# Antibody edits against the autoproteolytic subunit of DNA polymerase V

The target is the autoproteolytic subunit of bacterial DNA polymerase V, an error-prone enzyme that copies past DNA damage.

Target sequence: MIDLENKTENNFLHKKQKHSGFPSPAGDYVENPININELLIKRASSTFLMRFKGNEMLFVGIKDNAILVIDRSITATNGNVVVASVDGNFICRRLIINNKKMLATACHKNSYIDIDLILDFEILGVVTSSINIY

Starting antibody Fv: VH: EVQLVQSGAEVKKPGSSVKVSCKASGGTFRNSLFSWVRQAPGQGLEWMGVIVAKNGSTNYAQKFQGRVTITADESTSTAYMELSSLRSEDTAVYYCARFEKKKRKVPYWGQGTLVTVSS VL: NFMLTQPHSVSESPGKTVTISCTRSSGSIKSNRVQWYQQRPGSAPTTVIYENTKRPSGVPDRFSGSIDSSSNSASLTISGLKTEDEADYYCQSDYSLKNSWVFGGGTKLTVL

The predicted pose of the binder on its target:
């Protein structure tokens, strides 16, 4: 059983701020608990979670068993971490678009897949964050 | 329907090169990938490499890296495989196999080209 | 890299059913699509199964392909064997992570 299960980014800051238009450094630290859903999930209708297996993406901070937060609504660009279907298999890789279109690991010994050599290729979404659970 | 017609048989001396052609008809050439596969007498099929017709991207089996060059010419709808520094063990039938990324991903095979390497 | 292992030969009588196995040495057989090729003596290979189970146009429905995760293998099954089915059969898998192909060693089918 391989790898993906098992999410774009924006400045999350959570809600229930009481300031008159901008945060006060002193007054609100205590009162504003972090809501993980608001922090990590900007567009619920286009966001899904998958679990990652392996160490192929360690250098971008994605550890074995991490939870990926993936947004389908984001158009993937060069340098994004994506979840893609490669001939029916889901994998998580860095998208490289330069002279060639490639999928790359992010680990000690990187490997590369030339996207044009893949028969069935689809980007499912852009990974906006990952959650490592210890 | 899709057809692949390869160039005729060749007899070559050791140390020389051979270039086999594979002319494609049917479908859309630039949407195709072409693999080259060889078969020595009495042996099984051995993958040599692949090319993307659209942009010329290639990947070669490690065994042939440095000796094989695969190319494609959209203007003639022809893929080519060139193998250099020929040895007697390169005597084989060389096949091209084509598949399109669109609706049908069925590999279609050329008729094969016998290359005999002898002194 | 992985290997695909096939029996060297199989034989069966006309009208009967034969199954040719293709066992993958490492990684899951489900990870990459399996094709099956028929090669009659003196002829080029032709595709009889692609994408694990699909038949190209013109291939009789007595040819079928299957995948078995528990044995980590693919199988080509030919029912209602005919003498014209006598050929070499090769399995092949796309190794998508390496942009390459892997062939099985081939199986000689004899129909007697």
């Amino acid at each position: 059983m391989i790898d993906l299960e098992n999410k774009t980014e924006n400045n999350f800051l959570h809600k229930k701020q009481k300031h008159s238009g901008f945060p006060s450094p002193a007054g609100d630290y205590v009162e504003n608990p972090i809501n993980i859903n608001e922090l990590l999930i900007k567009r619920a209708s286009s966001t899904f979670l998958m679990r990652f297996k392996g160490n192929e993406m360690l250098f971008v901070g994605i550890k074995d068993n991490a939870i990926l937060v993936i947004d389908r609504s984001i158009t993937a660009t060069n340098g994004n971490v994506v979840v893609a279907s490669v001939d029916g298999n889901f994998i998580c890789r860095r998208l490289i678009i330069n002279n060639k279109k490639m999928l790359a690991t992010a680990c000690h010994k990187n490997s590369y897949i030339d996207i044009d050599l893949i028969l069935d290729f689809e980007i499912l979404g852009v990974v906006t964050s990952s959650i490592n659970i210890y | 329907e899709v057809q692949l017609v390869q160039s005729g048989a060749e007899v070559k001396k050791p140390g020389s090169s051979v270039k086999v052609s594979c002319k494609a008809s049917g479908g859309t050439f630039r949407n195709s990938l072409f693999s080259w596969v060889r078969q020595a007498p009495g042996q099984g099929l051995e993958w040599m490499g692949v090319i993307v017709a659209k942009n010329g991207s290639t990947n070669y089996a490690q065994k042939f890296q440095g000796r094989v060059t695969i190319t494609a010419d959209e203007s003639t709808s022809t893929a080519y495989m060139e193998l250099s520094s020929l040895r007697s063990e390169d005597t084989a039938v060389y096949y091209c196999a084509r598949f399109e990324k669109k609706k049908r991903k069925v590999p279609y095979w050329g008729q094969g080209t016998l290359v005999t390497v002898s002194s | 890299n992985f290997m695909l292992t096939q029996p060297h030969s199989v034989s069966e009588s006309p009208g009967k059913t034969v199954t040719i196995s293709c066992t993958r040495s490492s990684g899951s057989i489900k990870s990459n699509r399996v094709q099956w090729y028929q090669q009659r003596p003196g002829s080029a290979p032709t595709t009889v199964i692609y994408e694990n189970t699909k038949r190209p146009s013109g291939v009789p429905d007595r040819f079928s392909g299957s995948i078995d995760s528990s044995s980590n293998s693919a199988s080509l099954t030919i029912s209602g064997l005919k003498t014209e089915d006598e050929a070499d059969y090769y399995c092949q898998s796309d190794y998508s992570l390496k942009n390459s192909w892997v062939f099985g060693g081939g199986t000689k089918l004899t129909v007697l």

The site combines strands and loops, with hydrophobic I91, I113, L117 and L119 lying among acidic D87, D114, D116 and D120. Target residues carry no prefix, while H: and L: mark the antibody's heavy and light chains, each numbered sequentially. All structures and binding outcomes here are computed, and none comes from an assay. Each candidate is compared with its parent, the best design so far.

## Candidate 1: H:K54Y

H:K54, in CDR-H2, has no steady contact with the target. One would expect the tyrosine variant to bind more tightly than the parent. H:Y54 rests against D116 and hydrogen-bonds to it, which may explain the gain. Elsewhere, L:L97 reaches I91, H:R104 replaces H:K105 in a salt bridge with D120, and H:K101 loses a hydrogen bond to the I118 backbone. This candidate becomes the parent.

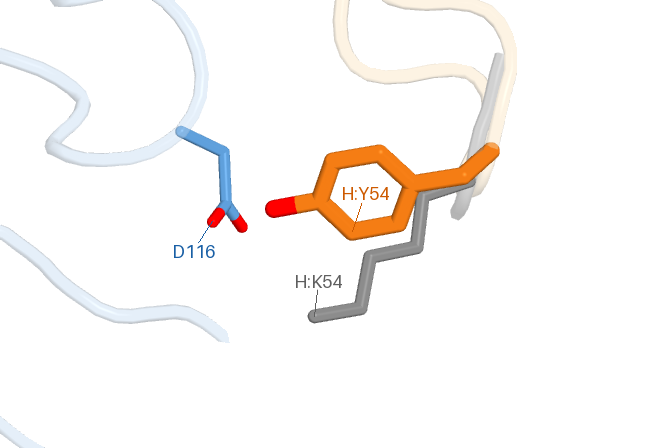
H:K54Y beside D116, with the old side chain gray, the new one orange and the target blue. Each close-up shows one of several predicted models, with close polar atoms joined by dashes; the description keeps to bonds found in a majority of the models.

## Candidate 2: L:S96R

L:S96, in CDR-L3, sits against D87 and hydrogen-bonds to it. With arginine here, much predicted affinity is lost. The new side chain lies against V86 and N89 instead of pairing with D87, and acidic L:D94 comes close to that aspartate. Arginine is probably too long to use the charge that serine reaches. The parent stays.

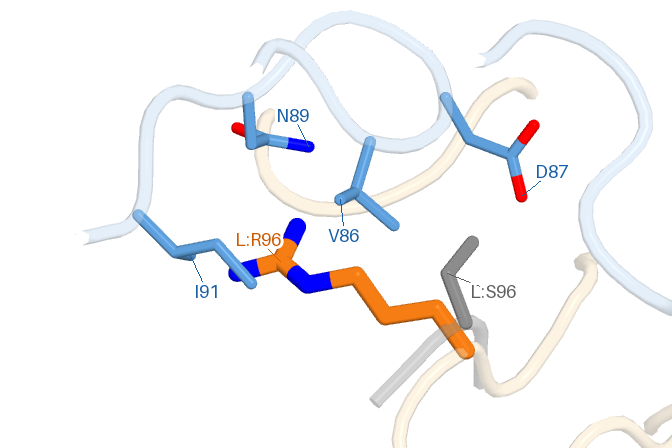
L:S96R with target V86, D87, N89 and I91.

## Candidate 3: L:L97K

L:L97, in CDR-L3, nestles against I91 and I113. Lysine is predicted to weaken binding greatly. It keeps the I113 contact, loses I91 and brings a positive charge near R93. Repulsion and poorer hydrophobic packing are likely causes, and the edit is dropped.

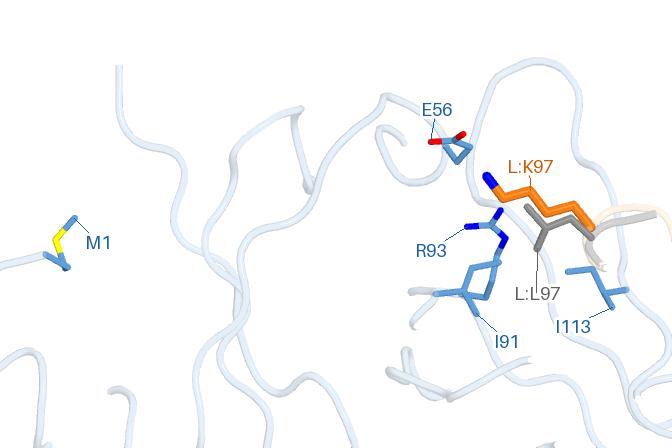
L:L97K with target residues including I91, R93 and I113.

## Candidate 4: L:S96N

Asparagine replaces the CDR-L3 serine that hydrogen-bonds to D87. One would expect this variant to bind far more weakly than the parent. Its complex cannot be modelled confidently, so its contacts are unknown. Together with arginine, it suggests that this position needs a small side chain. Serine stays.

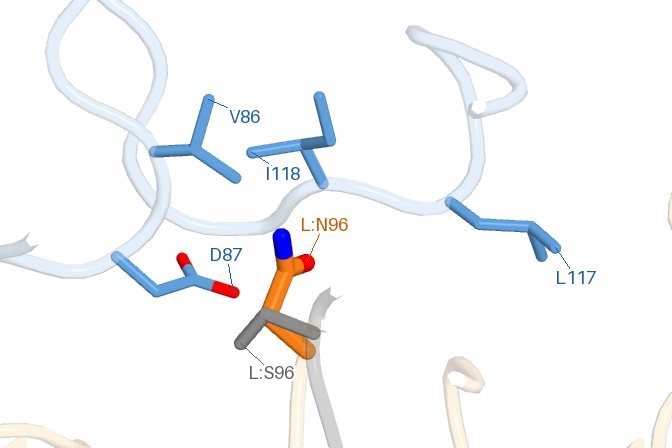
L:S96N with target V86, D87, L117 and I118.

## Candidate 5: H:Y54S

H:Y54 meets D116 through packing and a hydrogen bond. As a result of the edit, predicted affinity falls. Serine makes no lasting target contact, so a hydroxyl apparently helps little without the ring's reach and surface. Tyrosine is retained.

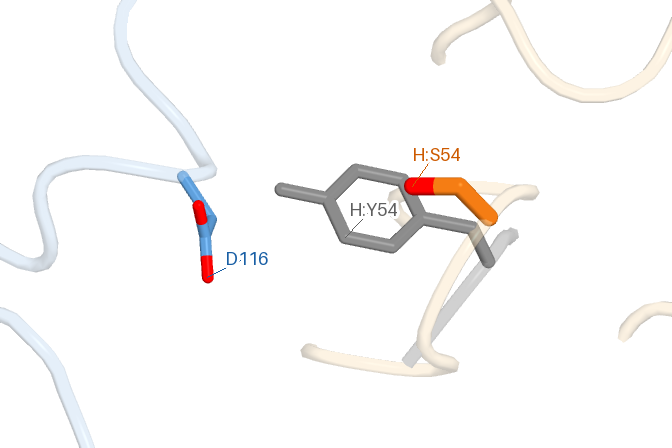
H:Y54S with target D116.

## Candidate 6: L:N32Y

L:N32, in CDR-L1, only grazes N89. Tyrosine is predicted to weaken binding sharply. No reliable bound arrangement emerges, so contacts cannot explain the loss, although the ring may be too bulky for this loop. The parent is unchanged.

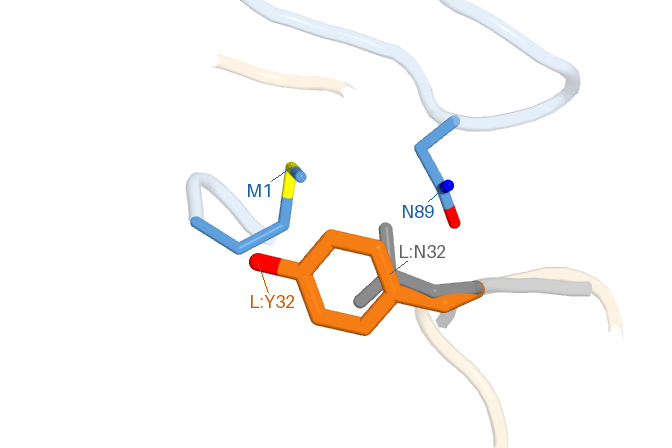
L:N32Y with target M1 and N89.

## Candidate 7: H:V50T

H:V50, in CDR-H2, presses against L117. One would expect much weaker binding from the threonine variant. H:T50 has no steady target contact, and the contacts of H:R104 with D120 and L:L97 with I91 also disappear. Threonine has nearly valine's shape, which points to its hydroxyl as a poor neighbor for leucine. Valine stays.

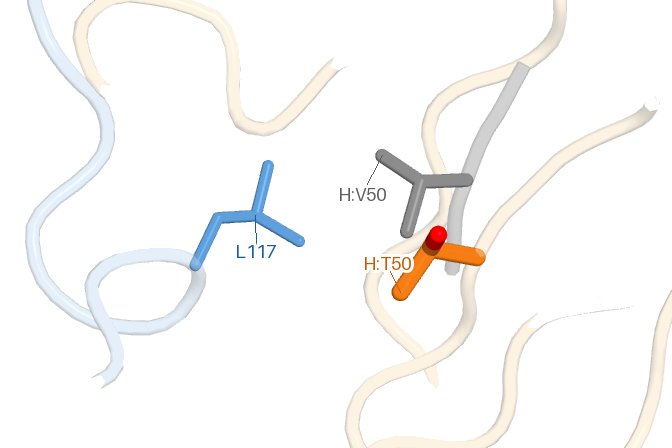
H:V50T with target L117.

## Candidate 8: L:N99Y

L:N99, in CDR-L3, hydrogen-bonds to the D114 backbone and touches both D114 and L117. The edit costs a great deal of predicted affinity and is not kept. The variant's placement is uncertain, but a large ring probably cannot reproduce the compact amide's backbone bond.

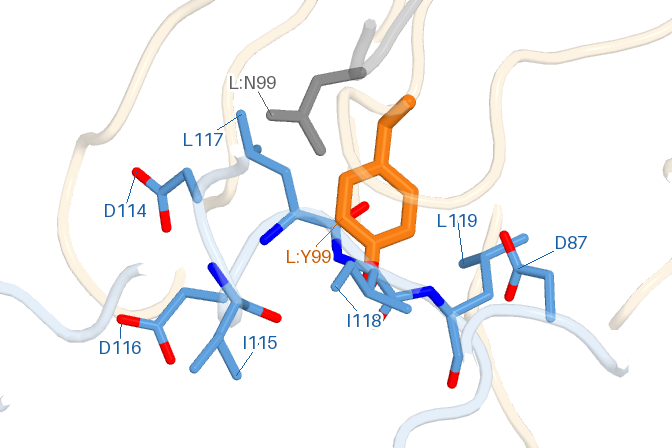
L:N99Y laid onto the parent's pose, with target D87 and D114 through L119.

## Candidate 9: L:L97W

Tryptophan replaces the CDR-L3 leucine lying against I91 and I113. This is predicted to weaken binding severely, and no dependable complex results. Hydrophobic character alone seems insufficient here, and size and shape probably matter too. Leucine remains.

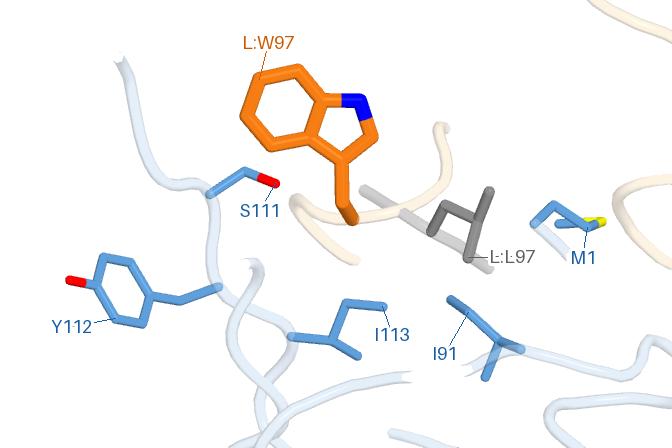
L:L97W with target residues including I91, Y112 and I113.

## Candidate 10: H:N55Y + L:L97G

H:N55, in CDR-H2, hydrogen-bonds to D116, while L:L97 covers I91 and I113. One would expect the double variant to bind far more weakly. Its bound structure is unresolved. Glycine removes a hydrophobic side chain and tyrosine may disrupt the hydrogen bond, but neither edit can be blamed separately. Both are dropped.

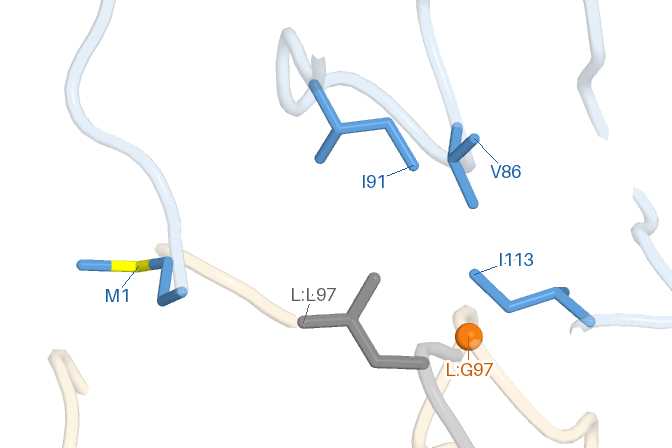
L:L97G laid onto the parent's pose, with target M1, V86, I91 and I113.

## Candidate 11: L:R33F

L:R33, in CDR-L1, only brushes L119 in the parent, although it forms a salt bridge with D120 in the starting design. With phenylalanine, predicted affinity drops steeply. There is no trustworthy complex to explain why, but positive charge may be useful near this acidic surface. Arginine stays.

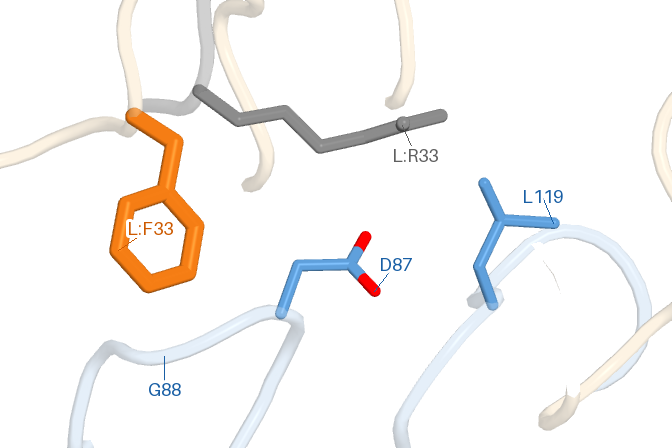
L:R33F with target D87, G88 and L119.

## Candidate 12: H:S57K + H:N59V

In CDR-H2, H:S57 lightly touches K100, D114, D116 and L117, and H:N59 just reaches L117. The pair of edits is predicted to weaken binding. H:K57 forms salt bridges with D114 and D116, and H:V59 meets L117. However, H:V50 loses L117, L:L97 loses I91, and L:N99 loses its bond to the D114 backbone. The new contacts may displace more valuable ones, and the parent stands.

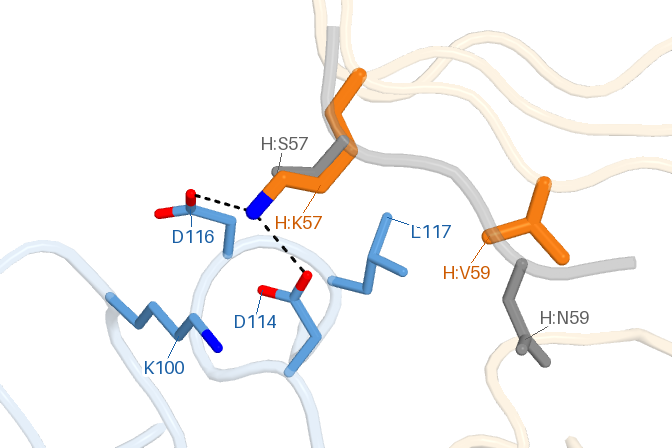
H:S57K + H:N59V with target K100, D114, D116 and L117.

## Candidate 13: L:N99R

Arginine replaces the CDR-L3 asparagine that touches L117 and bonds to the D114 backbone. One would expect far weaker binding than the parent's. The variant cannot be placed with confidence. As with tyrosine, a larger side chain probably spoils the fit, even with a charge that complements the nearby aspartates. Asparagine is kept.

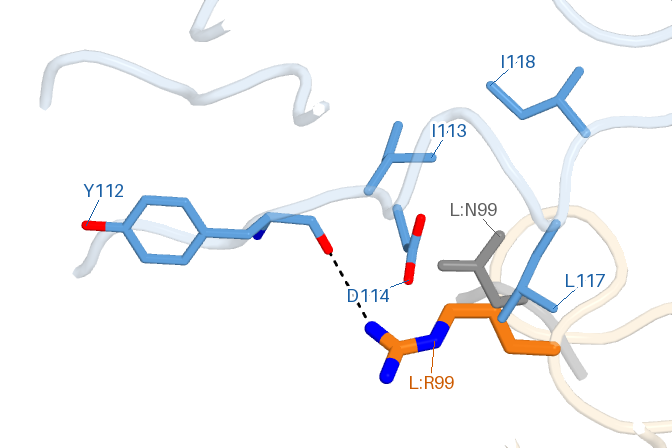
L:N99R with target Y112, I113, D114, L117 and I118.

## Candidate 14: H:V50L

Leucine adds one carbon at the CDR-H2 position that rests on L117. As a result, much predicted affinity is lost, and the binding geometry becomes uncertain. Taken with threonine, this suggests that both valine's size and its nonpolar surface matter. The edit is set aside.

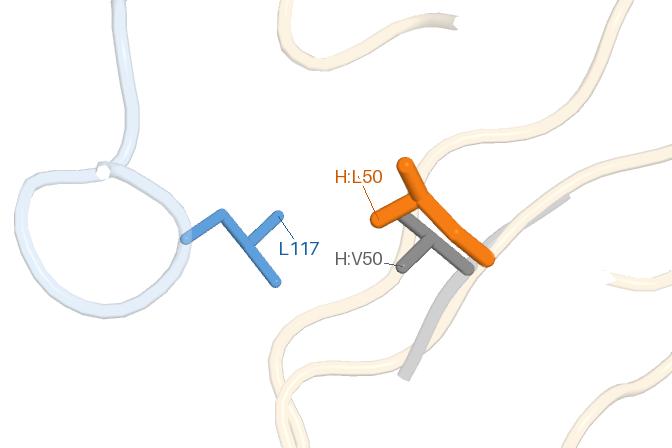
H:V50L laid onto the parent's pose, with target L117.

## Candidate 15: H:V52A + L:K98E

H:V52, in CDR-H2, contacts D116 and L117, while L:K98, in CDR-L3, has no stable target partner. Together, the edits are predicted to strengthen binding. H:A52 keeps only D116, and L:E98 likewise finds no steady partner. H:N55 now packs against D116, while H:Y54 loses its hydrogen bond. Alanine may let the loop settle differently, but the two edits' contributions cannot be separated. Both pass into the new parent.

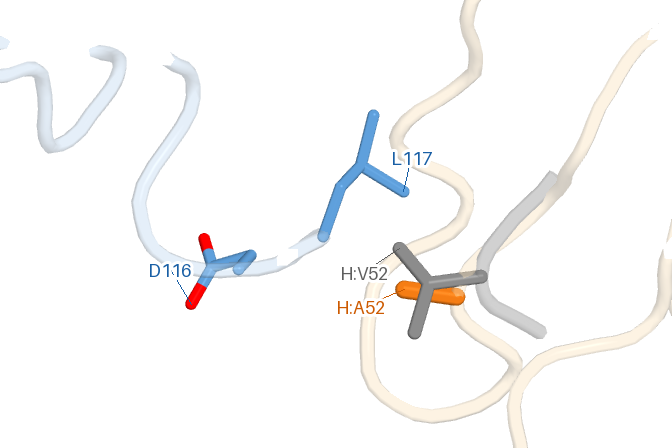
H:V52A with target D116 and L117.

## Candidate 16: H:F99A

H:F99, in CDR-H3, lies against L119. As a result of the edit, predicted affinity is gained. Alanine still contacts L119, so the ring appears unnecessary. Removing it may ease crowding, though the contacts alone do not explain the gain. The edit is kept.

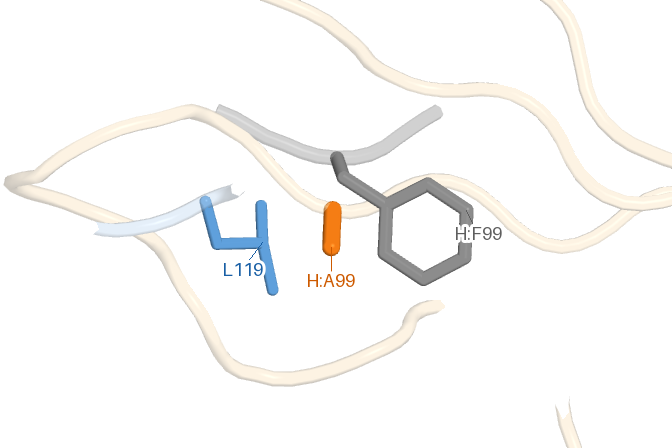
H:F99A with target L119.

## Final design: H:V52A + H:K54Y + H:F99A + L:K98E

Candidate 16 is the best overall. Its interface is modelled with confidence, and it is predicted to bind far more tightly than the starting design.

Final sequence: VH: EVQLVQSGAEVKKPGSSVKVSCKASGGTFRNSLFSWVRQAPGQGLEWMGVIAAYNGSTNYAQKFQGRVTITADESTSTAYMELSSLRSEDTAVYYCARAEKKKRKVPYWGQGTLVTVSS VL: NFMLTQPHSVSESPGKTVTISCTRSSGSIKSNRVQWYQQRPGSAPTTVIYENTKRPSGVPDRFSGSIDSSSNSASLTISGLKTEDEADYYCQSDYSLENSWVFGGGTKLTVL

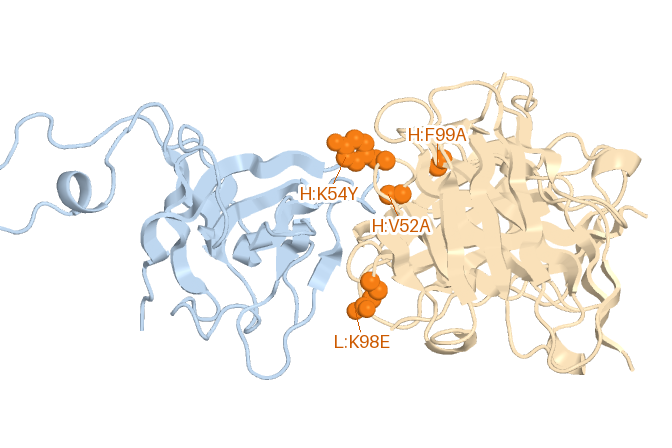
The final complex, with the target pale blue, the antibody pale orange and side chains that differ from the start as orange spheres.

## What this target wants

The predictions favor modestly sized nonpolar side chains against the target's hydrophobic residues: H:L33 and H:V50 on L117, H:L33 and H:A99 on L119, and L:L97 on I113. Around them, short polar side chains supply hydrogen bonds, from L:S96 to D87, H:N55 to D116 and L:N99 to the D114 backbone. In CDR-H3, H:K101 and H:K102 bond to the target backbone, and H:K105 pairs with D120.

They also favor H:Y54 over lysine or serine, although its hydrogen bond does not persist in the final design, and H:A52 with L:E98 as a pair.

They argue against enlarging H:V50, L:S96, L:L97 or L:N99, putting polar groups at H:V50 or L:L97, and placing aromatic rings at L:N32 or L:R33. Although the site is acidic, every candidate that adds positive charge is predicted to bind more weakly, so preserving close fit appears more useful than adding salt bridges.